# Shaping a minibinder for a Photorhabdus putative DNA-binding domain-containing protein

Target sequence: MKAHHSVPVLLSSAEEAFSTLIRTRNIEGKALSPGEILYRKIIRENIDSVLQSVFPLFCQNISGDCMCTLVNDFIYAHCASQPEFHQIATELLIFICHQKNIPLRYLALLEYEWLIYSIEIDDSNVSKGQKIISLTEKMHCVDIIINPTLKITCLPFQIKKGKPCYENFPLMYYYIIYRKRDNSIYQKNINDQDLKLISEINGRMTVETFIQRDSLSLFSDENLMSWLETNSSDEVLLLKYRG

Starting binder: MKKKKKKLKKKLKELKKELDDLWQERNEELKAKAKSGDPEIRDEGYEQLWEYRRKLIELINEWRELNELYGD

The site combines a target strand around Ile152 and Cys154, a patch at Met172 and Tyr174, and a helix running from Asp192 to Glu200. The 72-residue binder meets it mainly with its third helix. All structures and binding changes here are computational predictions, not measurements.

## The long helix and its neighbors

Problem: Binder Arg54 forms a salt bridge with target Glu111, and binder Glu68 grazes target Gly203. What does Arg54→Tyr + Glu68→Arg do?

Solution: It is predicted to impair binding severely, and no reliable pose emerges. Tyrosine cannot keep the salt bridge, a plausible cause, though the mutations are not tested apart.

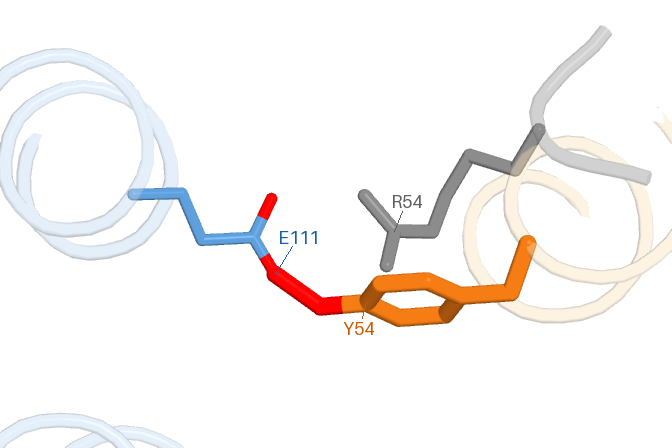
Arg54→Tyr beside target Glu111, with the old side chain gray, the new one orange and target residues blue. Dashes in these pictures mark polar contacts in a single prediction; the text goes by what most predictions agree on, which may be fewer bonds.

Problem: Binder Leu19 has no lasting contact, while binder Asn67 rests against target Asn202. How does Leu19→Asn + Asn67→Asp fare?

Solution: Predicted binding is greatly impaired, with no dependable placement. Asn19 might weaken the binder's fold, or Asp67 might bring an unwelcome charge.

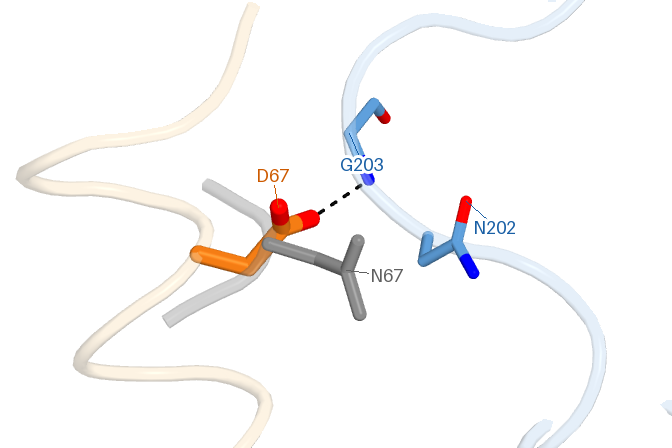
Asn67→Asp near target Asn202 and Gly203.

Problem: Binder Arg53 lies against target Cys154, Met172 and Tyr174, hydrogen bonding to Tyr174 and the Met172 backbone. Is Arg53→Lys an equal trade?

Solution: The swap is predicted to impair binding. Lysine keeps the packing and backbone bond but loses the bond to Tyr174, suggesting that arginine's broad guanidinium group offers more than charge.

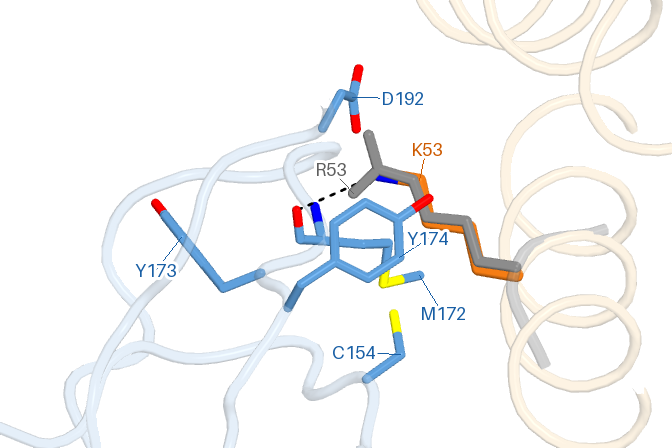
Arg53→Lys among target Cys154, Met172 and Tyr174.

Problem: Binder Lys16 pairs with target Glu200, binder Ile60 packs against target Leu195 and Ser199, and binder Glu68 brushes target Gly203. What follows from Lys16→Ala + Ile60→His + Glu68→Gly?

Solution: The variant is predicted to impair binding sharply and cannot be placed confidently. A lost salt bridge, a polar ring against leucine and a helix-loosening glycine could each contribute.

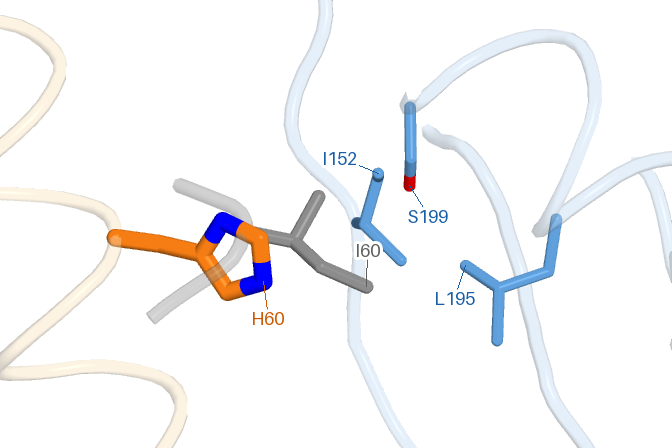
Ile60→His near target Ile152, Leu195 and Ser199.

## The target helix and the adjoining strands

Problem: Binder Trp23 covers target Leu195, Lys196 and Ser199, binder Trp63 hydrogen bonds to that serine's backbone, and binder Asn67 touches target Asn202. What about Trp23→Phe + Trp63→Tyr + Asn67→Gln?

Solution: This is predicted to improve binding and becomes the current lead. Phe23 and Gln67 keep their partners, while Tyr63 makes only glancing contact. Binder Asp20 gains a salt bridge to target Lys196, and binder Leu56 reaches target Leu195. Smaller rings may let the helices settle together, but no single mutation can be credited.

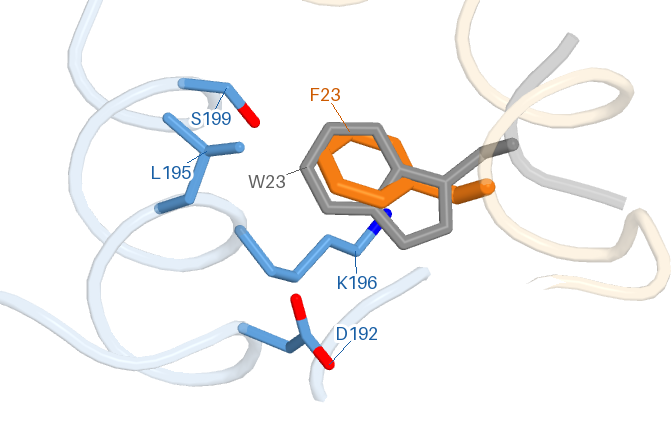
Trp23→Phe against target Leu195, Lys196 and Ser199.

Problem: Binder Lys16 pairs with target Glu200, binder Glu28 sits near the like-charged target Asp192, and binder Ile57 covers target Ile152, Thr153, Cys154 and Tyr174. How does Lys16→Ala + Glu28→Asn + Ile57→Met compare?

Solution: It is predicted to impair binding badly, leaving the pose uncertain. Any relief from repulsion may be outweighed by losing the salt bridge or isoleucine's branched shape.

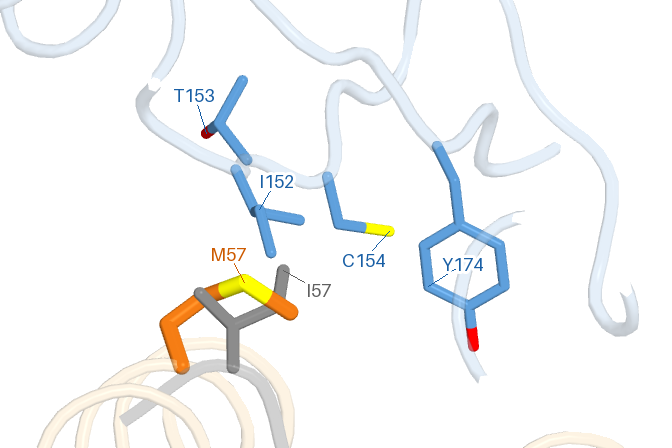
Ile57→Met over target Ile152, Thr153, Cys154 and Tyr174.

Problem: Binder Arg54 pairs with target Glu111, and binder Arg64 skims target Ile146, Leu150, Ile152 and Ile201. What comes of Arg54→Thr + Arg64→Leu?

Solution: Together they are predicted to impair binding. Leu64 packs against target Ile152, but Thr54 has no steady partner, and the pose shifts, separating binder Lys16 from target Glu200. The lost salt bridges probably cost more than the added packing repays.

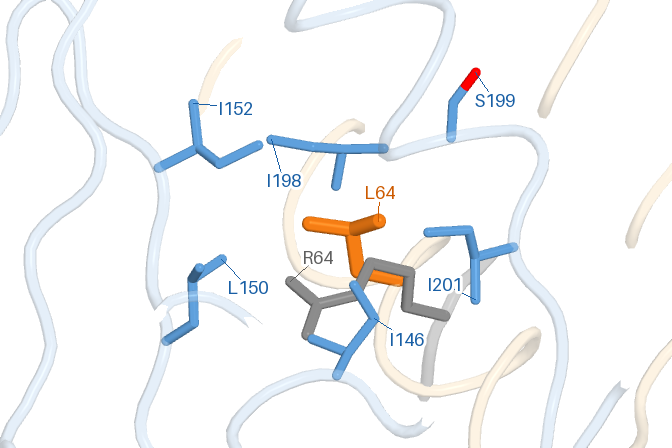
Arg64→Leu near target Ile146, Leu150, Ile152 and Ile201.

Problem: With binder Arg64 only skimming that hydrophobic patch, what does Arg64→His do alone?

Solution: Histidine is predicted to improve binding, and this variant becomes the current lead. The pose shifts and His64 packs against target Ile146 and Ile198. Binder Ile60 gains contact with target Ile152, although the Asp20 salt bridge and Arg53 backbone bond disappear. A compact ring likely suits this patch better than a long, charged chain.

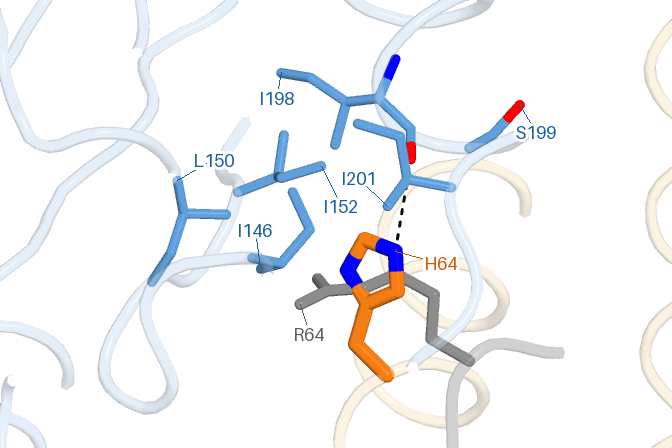
Arg64→His near target Ile146, Ile152 and Ile198.

Problem: Binder Lys2 has no regular partner, and binder Glu68 now leans on target Pro148. What is the effect of Lys2→Ser + Glu68→Arg?

Solution: The pair is predicted to improve binding and is carried forward as the current lead. Arg68 keeps the packing and hydrogen bonds to the Pro148 backbone, despite nearby target Lys151. Ser2 stays off the interface, so Arg68 is the likelier contributor. That casts suspicion on Tyr54 in the first variant, though the background differs.

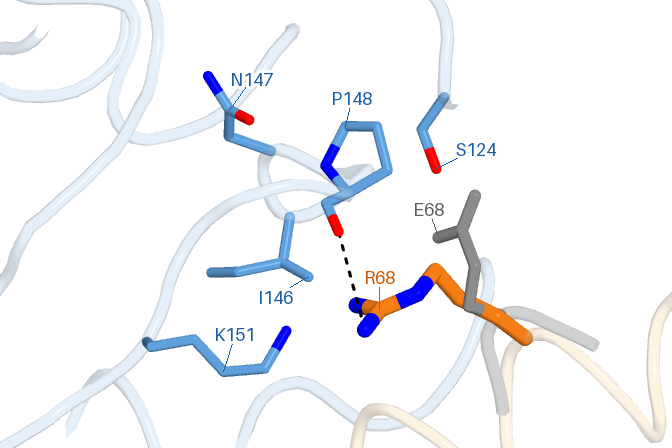
Glu68→Arg beside target Pro148 and Lys151.

## Around target Cys154, Met172 and Tyr174

Problem: Binder Leu49 touches target Met172, binder Arg53 packs on target Cys154 and bonds to Tyr174, and binder Glu65 grazes target Lys151. Where does Leu49→Val + Arg53→Ala + Glu65→Arg lead?

Solution: It is predicted to impair binding. Val49 scarcely reaches target Met172, Ala53 retains some packing without the hydrogen bond, and Arg65 finds no partner. The shortened side chains probably underfill this patch.

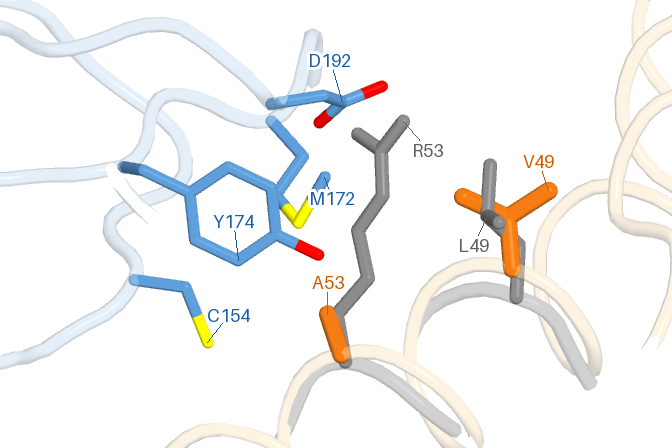
Arg53→Ala + Leu49→Val near target Cys154, Met172 and Tyr174.

Problem: Binder Trp50 spans target Leu104, Cys154, Leu155, Pro156 and Met172, beside Arg53 and its bond to target Tyr174. How does Trp50→Tyr + Arg53→Lys perform?

Solution: Predicted binding is impaired. Tyr50 bonds to the target's Cys154 backbone and Lys53 pairs with target Asp192, but the Leu155 contact and Tyr174 bond vanish. New polar contacts apparently do not compensate, and Lys53 was already unfavorable alone.

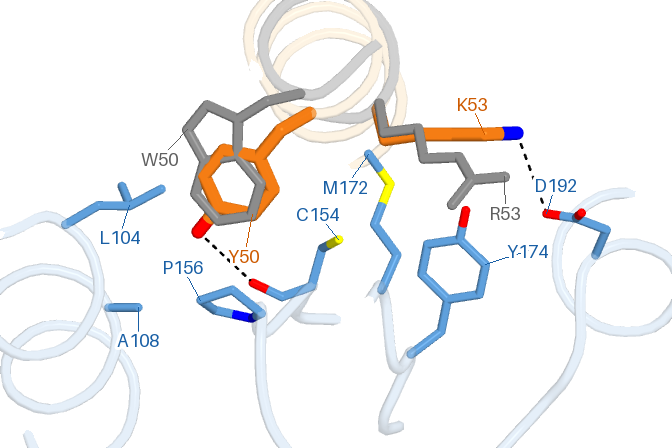
Trp50→Tyr + Arg53→Lys near target Leu104, Cys154, Tyr174 and Asp192.

Problem: Binder Glu51 makes no steady target contact. Does Glu51→Ala matter?

Solution: It is predicted to leave binding essentially unchanged, so the current lead stays. Alanine likewise touches nothing consistently, suggesting a tolerant position.

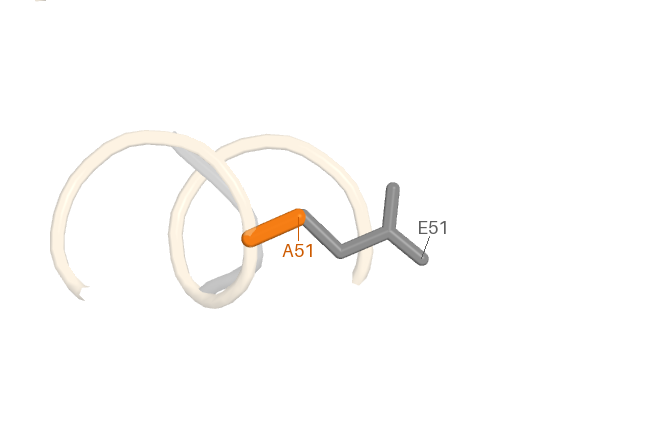
Glu51→Ala, with no target residue close enough to draw.

Problem: Binder Lys16 pairs with target Glu200, while binder Arg53 and Ile57 both cover target Cys154 and Tyr174. What happens with Lys16→Glu + Arg53→Lys + Ile57→Glu?

Solution: The combination is predicted to impair binding drastically, and no trustworthy pose remains. Beyond the lysine swap, Glu16 would face a like charge and Glu57 would bury one in a largely nonpolar patch.

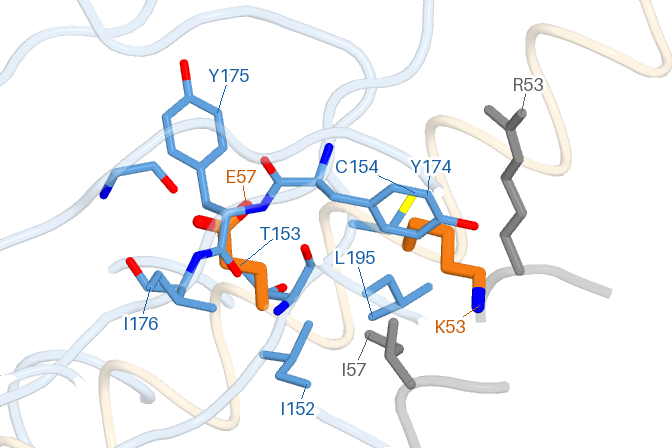
Ile57→Glu + Arg53→Lys, laid onto the earlier design's pose, near target Ile152, Cys154 and Tyr174.

## Around target Leu195 and Asn202

Problem: Binder Phe23 and Leu56 both pack against target Leu195, and binder Lys31 pairs with target Asp192. What does Phe23→Gln + Lys31→Asp + Leu56→Met bring?

Solution: It is predicted to impair binding heavily. Gln23 only brushes target Ser199, Asp31 loses the salt bridge, and Met56 packs on target Tyr174 instead. The grip on the target helix appears to loosen.

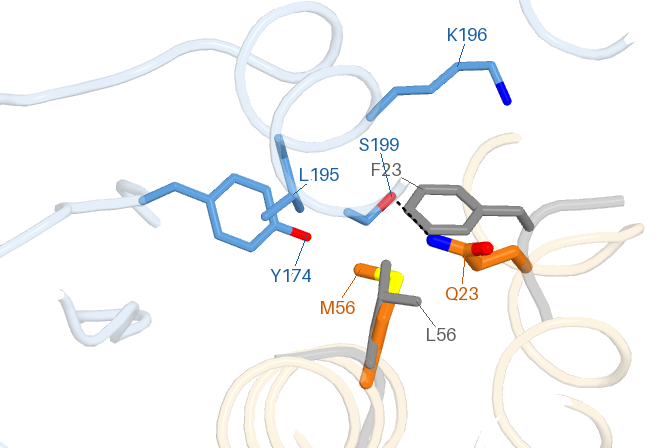
Phe23→Gln + Leu56→Met near target Tyr174, Leu195 and Ser199.

Problem: Binder Leu56 meets target Leu195, and binder Tyr63 meets target Asn202. Binder His64 packs on target Ile146 and Ile198, also bonding to the latter's backbone. How does Leu56→Phe + Tyr63→Gly + His64→Asn fare?

Solution: Predicted binding is strongly impaired. The pose shifts: Phe56 keeps its partner, Gly63 hardly touches the target, and Asn64 trades its contacts for a bond to the target's Gly203 backbone. Removing both rings probably sacrifices too much packing.

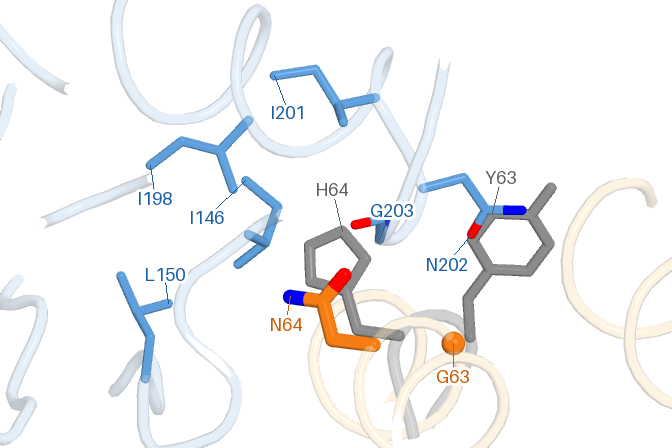
His64→Asn + Tyr63→Gly near target Ile146, Ile198, Asn202 and Gly203.

Problem: Binder Leu19 lacks a steady partner, binder Phe23 covers target Leu195, Lys196 and Ser199, and binder Ile60 meets target Ile152, Leu195 and Ser199. What about Leu19→Thr + Phe23→Trp + Ile60→Val?

Solution: This variant is predicted to impair binding greatly. Thr19 stays off the interface, Trp23 loses target Ser199, and binder Val60 and Leu56 both lose target Leu195. Thinner packing there is a likely cause, though Thr19 could also disturb the fold.

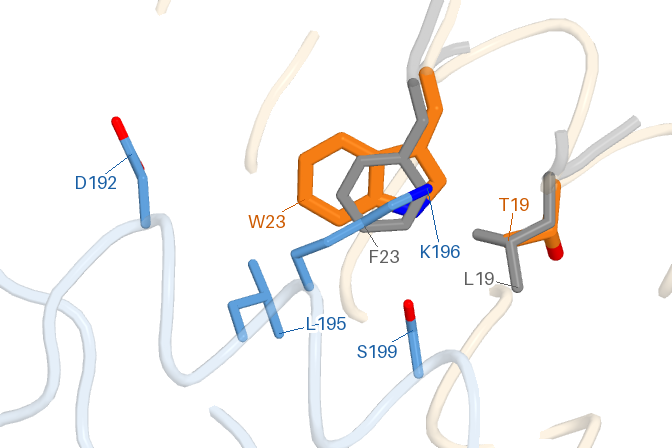
Phe23→Trp + Leu19→Thr near target Leu195, Lys196 and Ser199.

## What the target wants

The best design carries Lys2→Ser + Trp23→Phe + Trp63→Tyr + Arg64→His + Asn67→Gln + Glu68→Arg. It is predicted to improve binding greatly over the start, with a confidently modelled interface.

Final binder: MSKKKKKLKKKLKELKKELDDLFQERNEELKAKAKSGDPEIRDEGYEQLWEYRRKLIELINEYHELQRLYGD

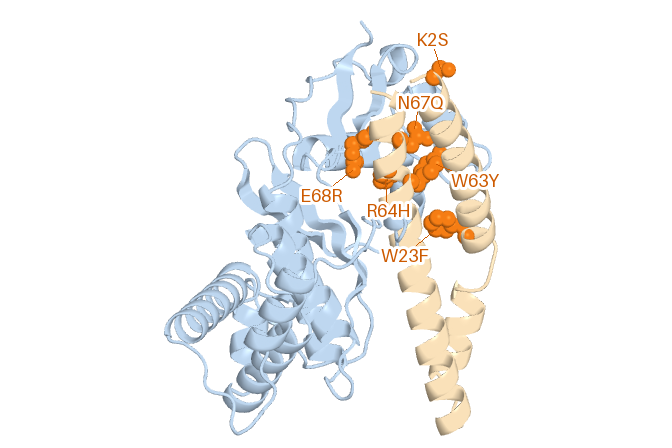
The final complex, with the target pale blue, the binder pale orange and side chains that differ from the start as orange spheres.

The predictions favor a well-filled hydrophobic center: binder Leu49 and Trp50 by target Met172, Ile57 over the target's Ile152 strand, and Phe23, Leu56 and Ile60 around target Leu195. Single mutations support arginine at binder position 53, bonding to target Tyr174, and histidine at 64, against target Ile146 and Ile198.

At the rim, the evidence comes from combined mutations. It favors positive binder residues at 16, 31 and 54, facing target Glu200, Asp192 and Glu111 respectively, with binder Tyr63 and Gln67 by target Asn202 and Arg68 reaching the target's Pro148 backbone. The predictions argue against shrinking the central side chains, burying new charges among them or giving up those salt bridges.